# Mutating a nanobody against a STAS domain-containing protein

The target is a STAS domain-containing protein from Armatimonadota.

Target sequence: MYLLSLHEDRSLIEASLGGRVTADEVSVLLDEIDEIVDQFESQGFSLLIDHSLAKTMDQHARAQLADLKDACLSRGAMKIVTVVASDEEVARNVNERFHWAMEGREQYVLDSSRIEWPATKVARTSLAA

Starting nanobody, numbered sequentially along the chain: QVQLVESGGGLVQPGGSLRLSCAASGSVGSIFIMGWYRQAPGEQRESVASMTDDGRTNYADSVKGRFTISRDNAKNTVALQMNSLKPEDTAVYYCHAVPRDGRIFDLYWGQGTQVTVSS

Backbone model:
């Protein structure tokens, strides 16, 4: 299951995933994010994905989540922060998503409370990635 | 907060070897990941090799069997032994590190060292 929240003051889409996360659930999540992103049009946004409390996320769900991140980056995501459950997951994701981690477009954390979100005024130039 | 200094780059013939070294300094506590990435002109950054503080390694497919990463956790150093070098290995090589800092896992990198493989 997931909860989706929009924080318009920061152009931030927050997705919290819990329980048994399936590839189909992640696909439905992307569809909802796409509808929200359509409303932003030419402006950038940020994405917070928190699956630190998920009980299970198999290889298919992880692959679909990678596709979701790629789609969001192509649609103007300035920064994607993912909250994971362990440092092992941090290491795995940094390795799998190294290009974006180095670009400052993706970050993997155990706690999002101290994240500084980018300003939305310059989002368009990041779409070319 | 973390400074990384690379050394060991240079010009080498195909089939040759080089050893890259990197030392981390500054406000260093435990460093979770140390590793190497490279970038050739006009190309994206490519992760080459990395190692966690408990010794787990990852290598790019293009370098497996030819490159070996090692690290010294007490000295916060990492090395990359590069054997059987090919022209396509030509790039600027950067050391990178991910400290165990406040559950945020920021990523740091050095200024890079040039590796040129050419006859």

All structures and binding outcomes here are computed predictions, not measurements.

## Candidate 1: L107A

Predicted binding after L107A is much weaker. In the starting design, this CDR3 leucine rests against the target's M102, and with alanine the binder finds no convincing placement. A lone methyl group probably offers too little to the greasy methionine or does too little to brace the loop.

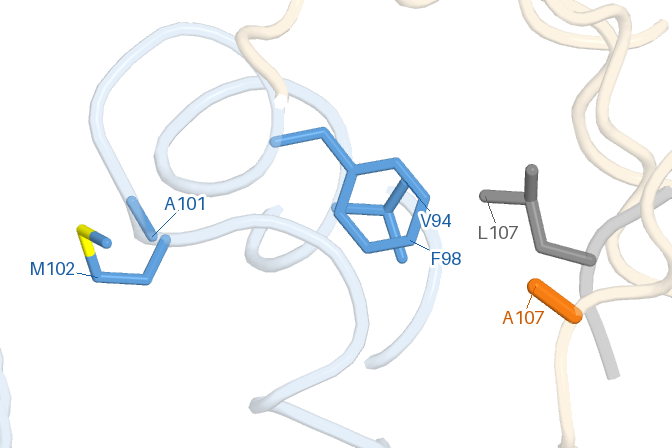
L107A near target V94, F98, A101 and M102, with the old side chain gray, the new one orange and target residues blue. These views use one predicted model apiece and draw its polar contacts as dashes; the text follows the consensus of the predictions, so the two can differ.

## Candidate 2: R100K

What R100K does, basically, is cut predicted binding sharply. Lysine keeps this CDR3 position's salt bridge to target D87, and binder L107 picks up target A101. However, binder Q44 and R45 lose their packing with target H99 and M102, and binder I104 loses its backbone hydrogen bond to target Q107. Arginine's broad, forked tip may set a geometry that charge alone cannot.

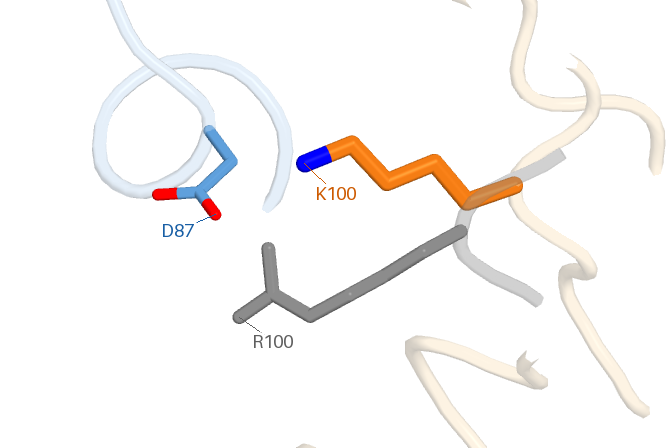
R100K beside target D87.

## Candidate 3: I104Y

Modelled binding to the target under I104Y is badly impaired. The CDR3 isoleucine lies against target V109 while its backbone hydrogen bonds to target Q107. The tyrosine variant has no reliable docking, perhaps because a long aromatic side chain fits poorly where the loop meets this target strand.

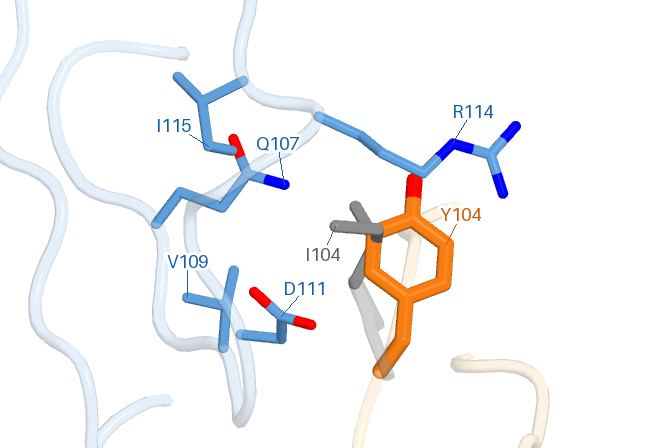
I104Y laid onto the earlier design's pose, near target Q107, V109 and R114.

## Candidate 4: R56Y/F105Y

For R56Y/F105Y, the computed verdict is strongly detrimental. Binder R56, in CDR2, touches target E88, and F105, in CDR3, sits against target V90 and L110. The variant yields no trustworthy complex. It both removes a positive charge near a glutamate and adds a hydroxyl by a hydrophobic patch, so either mutation could be responsible.

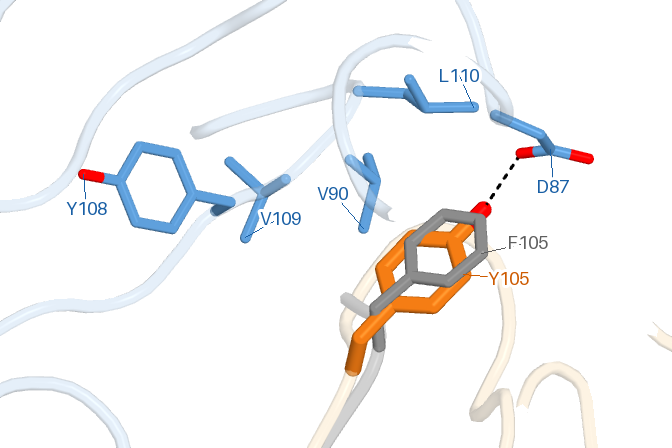
F105Y near target D87, V90 and L110.

## Candidate 5: I33D

For the I33D variant, predicted affinity declines steeply. The CDR1 isoleucine covers A91 on a target helix, and with aspartate the binding mode becomes uncertain. Alanine offers a carboxylate no partner, so the likely cost is trading a nonpolar contact for a poorly solvated charge.

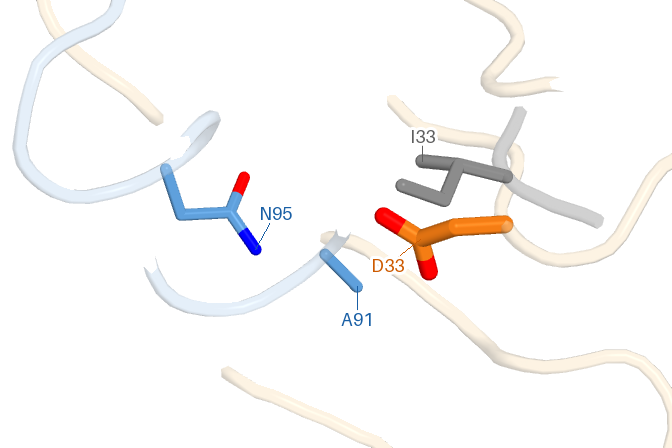
I33D near target A91 and N95.

## Candidate 6: T52I/I104P

Against the running best, still the starting design, T52I/I104P loses heavily on predicted affinity. Binder T52, in CDR2, only grazes target A91, while I104 engages target Q107 and V109. No dependable pose emerges. Proline lacks a backbone NH and could distort the loop along the strand, but the bulkier residue at 52 may also contribute.

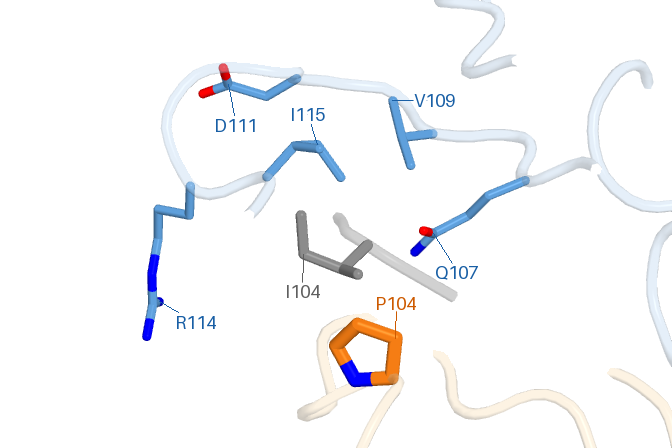
I104P laid onto the earlier design's pose, near target Q107 and V109.

## Candidate 7: N58Y

Binding after N58Y is predicted to be stronger. This CDR2 position gives up its hydrogen bond to target N95 but stays in contact, plausibly with a broader surface. In the binder's framework, S47 now meets target N95 and R45 hydrogen bonds to target H99. These gains seem to outweigh the loss of a backbone hydrogen bond between binder R103 and target L110. N58Y is carried forward.

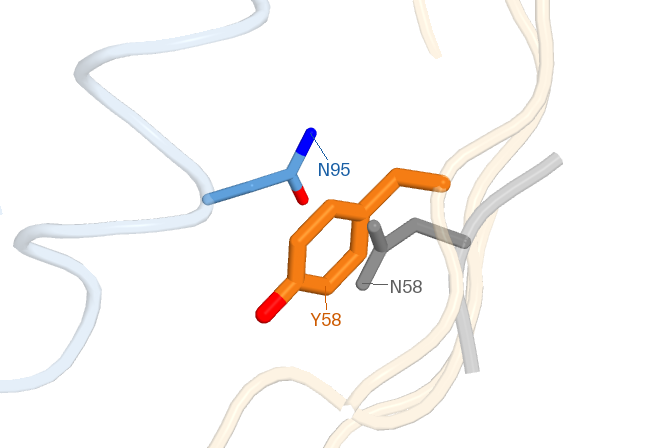
N58Y beside target N95.

## Candidate 8: R103S

R103S reduces modelled binding by a wide margin. In the running best, this CDR3 arginine leans on target D111 and forms a salt bridge with it. Serine makes no lasting target contact, and binder R45 also loses its hydrogen bonding to target H99. In this version of the loop, the arginine appears to act as a tether.

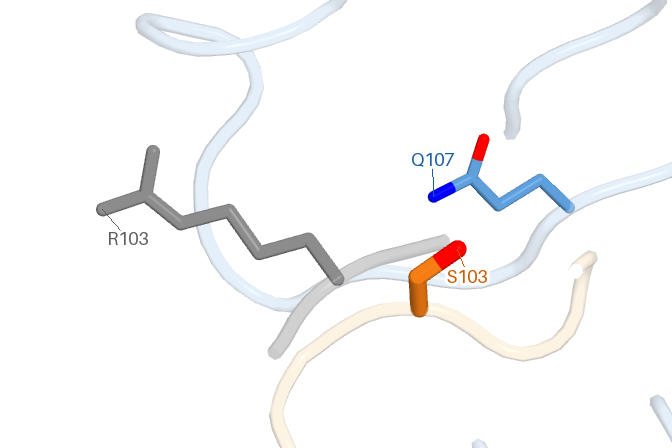
R103S with the old binder laid onto the new pose, near target Q107.

## Candidate 9: P99L/R103S

Predicted binding under P99L/R103S is improved. The salt bridge to target D111 goes again, but this time S103 nestles against target L110 and hydrogen bonds with it backbone to backbone. The pose shifts: binder Y37 leaves target F98 to hydrogen bond with the backbone of target V94, which binder V98 also reaches. Binder R45 trades its hydrogen bonding with target H99 for contact with target W100.

R103S alone fared badly, so P99L makes the difference, although neither residue at this CDR3 position steadily touches the target. Removing proline's constraint probably lets the loop settle differently. Both mutations are carried forward.

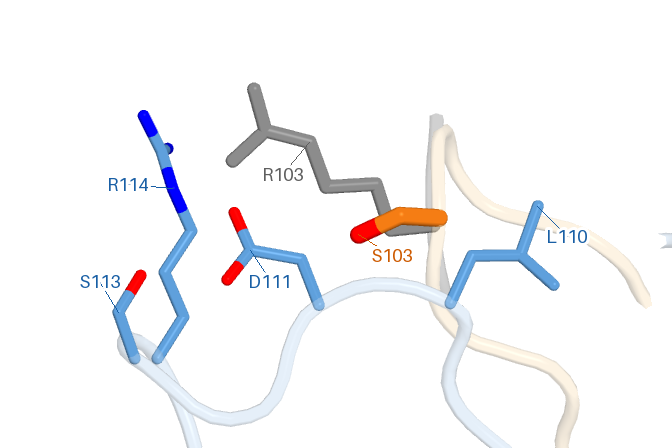
R103S near target L110, D111 and R114.

## Candidate 10: V98W/L107W

The prediction for V98W/L107W comes back strongly detrimental. In the running best, these CDR3 residues contact target V94 and target Y108, respectively. With tryptophan at both, the binder has no credible placement. Crowding is a reasonable guess, though neither mutation can be singled out.

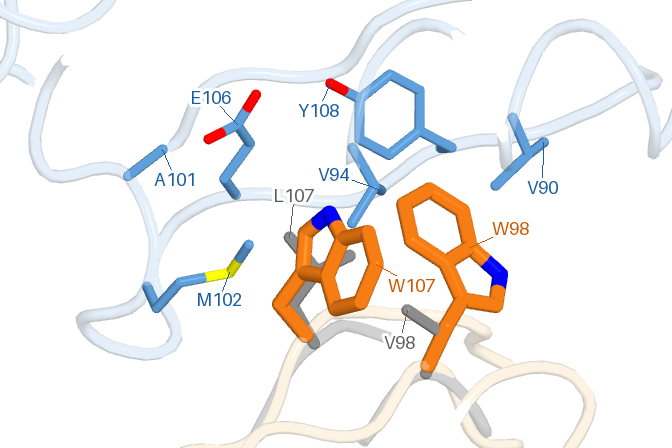
V98W/L107W laid onto the earlier design's pose, near target V94, M102 and Y108.

## Candidate 11: F32H

For the F32H variant, computed affinity declines. The CDR1 phenylalanine spans target D87, V90 and A91, whereas histidine keeps only D87, adding a hydrogen bond to its backbone. The pose shifts, with binder Y37 and R45 returning to target F98, M102 and E103 as contacts with target V94 and W100 fall away. The new hydrogen bond apparently does not repay the lost hydrophobic cover.

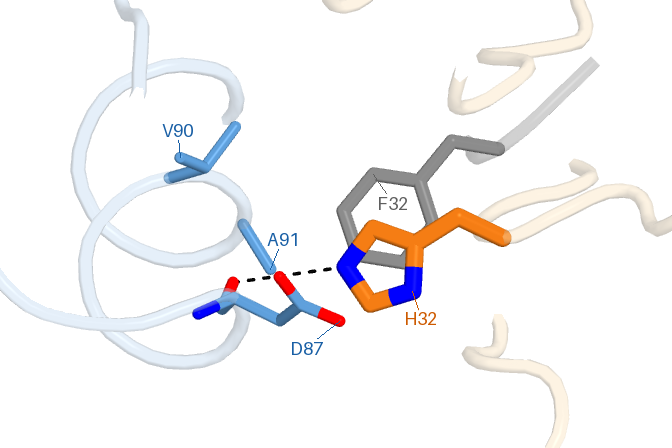
F32H near target D87, V90 and A91.

## Candidate 12: S50Y/F105D

Against the running best, S50Y/F105D is expected to lose badly on affinity. Binder S50, in CDR2, hydrogen bonds to target N95. Binder F105 sits among target D87, V90, Y108 and L110, pairing its backbone with that of Y108. The variant's docking is unresolved. Aspartate would bring negative charge to a largely nonpolar site beside D87, and tyrosine could crowd N95, so both are suspects.

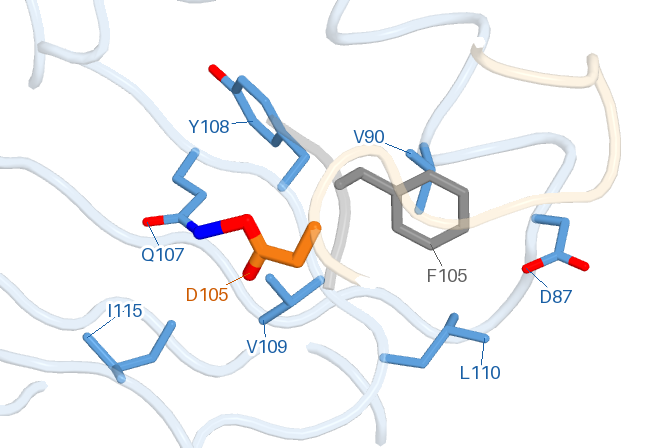
F105D near target D87, V90, Y108 and L110.

## Candidate 13: Y58N/S103R

Predicted binding after Y58N/S103R is about the same. Asparagine still touches target N95, though binder S47 no longer does. Arginine keeps the backbone pairing with target L110 and restores the salt bridge to target D111.

This variant is simply the starting design plus P99L, so matching the running best suggests that P99L can deliver the gain by itself. The running best keeps Y58 and S103.

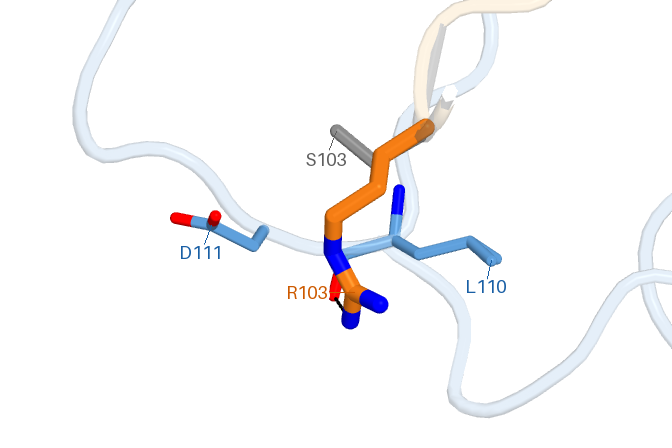
S103R beside target L110 and D111.

## Candidate 14: R56T

R56T leaves modelled binding essentially as it was. In the running best, this CDR2 arginine only brushes target D87 and E88, and threonine makes no persistent contact. There was apparently little to lose in this pose, and the mutation is not kept.

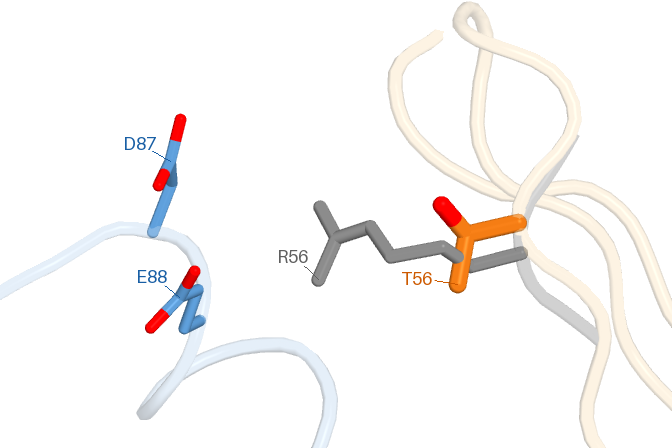
R56T near target D87 and E88.

## Candidate 15: T52S

Binding under T52S is predicted to be roughly preserved. Neither threonine nor serine holds a contact from this CDR2 position, so dropping a methyl group probably matters little. Binder W109 gains a contact with target A101 without clear benefit, and T52 stays.

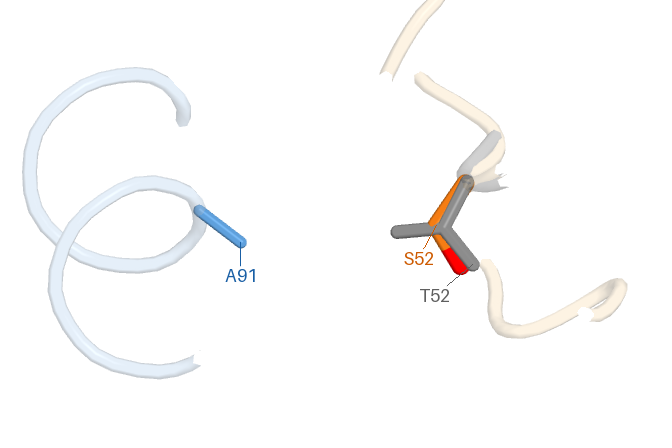
T52S near target A91.

## Candidate 16: L107P

The computed verdict on L107P is beneficial. In the running best, the leucine touches target Y108, while proline meets target M102 instead. Binder Y37 returns to target F98, and binder R45 regains target M102 and a backbone hydrogen bond with target H99. In exchange, they release target V94 and W100, and binder S47 loses its packing with target N95.

Unlike alanine, tried in the original loop, proline may both stiffen CDR3 and present a compact nonpolar ring to the methionine. L107P is carried forward.

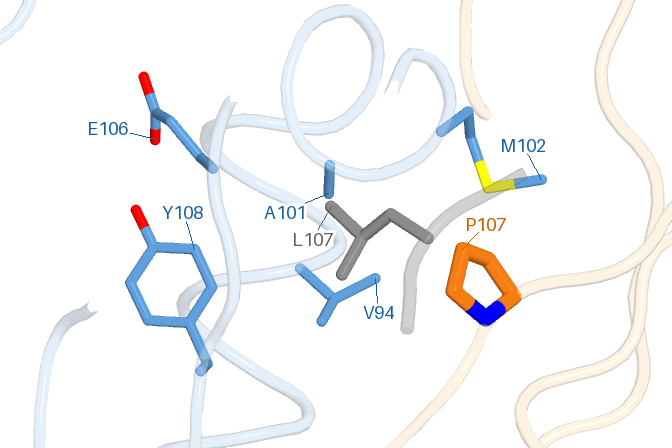
L107P near target A101, M102 and Y108.

## Candidate 17: Y108L

For the Y108L variant, predicted affinity holds about steady. The binder's Y108, at the end of CDR3, only skims target M102, and leucine makes no consistent contact. The position seems peripheral, and the tyrosine stays.

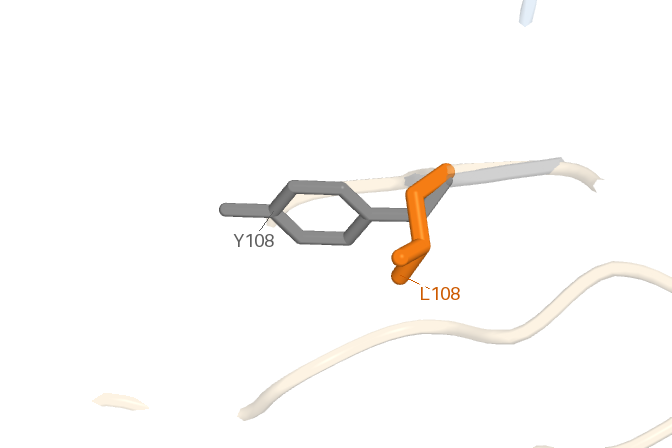
Y108L, with no target residue close enough to be drawn.

## The final design

The overall best is candidate 16, carrying N58Y/P99L/R103S/L107P. It is predicted to bind far better than the starting design, with a confidently modelled interface.

Final sequence: QVQLVESGGGLVQPGGSLRLSCAASGSVGSIFIMGWYRQAPGEQRESVASMTDDGRTYYADSVKGRFTISRDNAKNTVALQMNSLKPEDTAVYYCHAVLRDGSIFDPYWGQGTQVTVSS

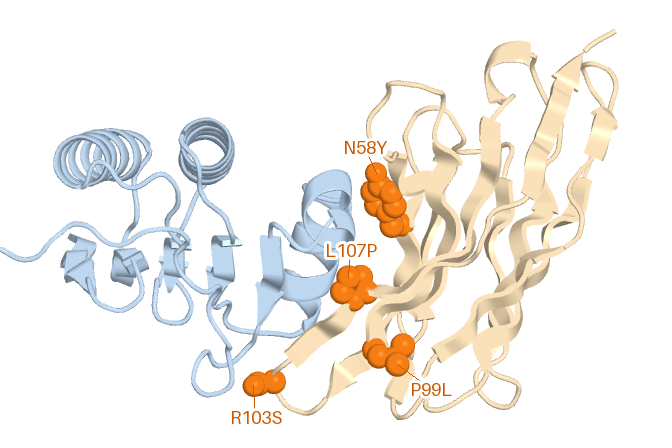
The final complex, with the target pale blue, the binder pale orange and the side chains that differ from the start as orange spheres.

## What this target wants from a binder

The predictions favor nonpolar cover over the target's helices. Binder F32, I33 and F105 cover target V90 and A91, with F105 also reaching target L110. Binder Y37, R45, H96, P107 and W109 gather around target F98 and M102, so the framework is a real part of the interface.

Polar contacts surround these patches. Target D87 forms salt bridges with binder R56 and R100. The first seems dispensable, but at 100 the predictions strongly prefer arginine to lysine. Binder R45 pairs with target E103, and binder D101 with target R114. Target N95 is met by small hydrogen bonding serines at binder 47 and 50, alongside Y58.

CDR3 shape appears to matter as well. The favored loop has leucine in place of proline at 99, isoleucine at 104 against target V109, and proline at 107. With L99 present, serine and arginine at 103 can each pair backbones with target L110.

The predictions argue against histidine at binder 32, aspartate at 33, tyrosine at 104 and, in the original loop, alanine at 107. Replacing F105, putting proline at 104 and adding tryptophans at 98 and 107 also look risky, though each was tried only as part of a double mutation. The substitutions R56T, T52S and Y108L, at the binder's margins, make little predicted difference.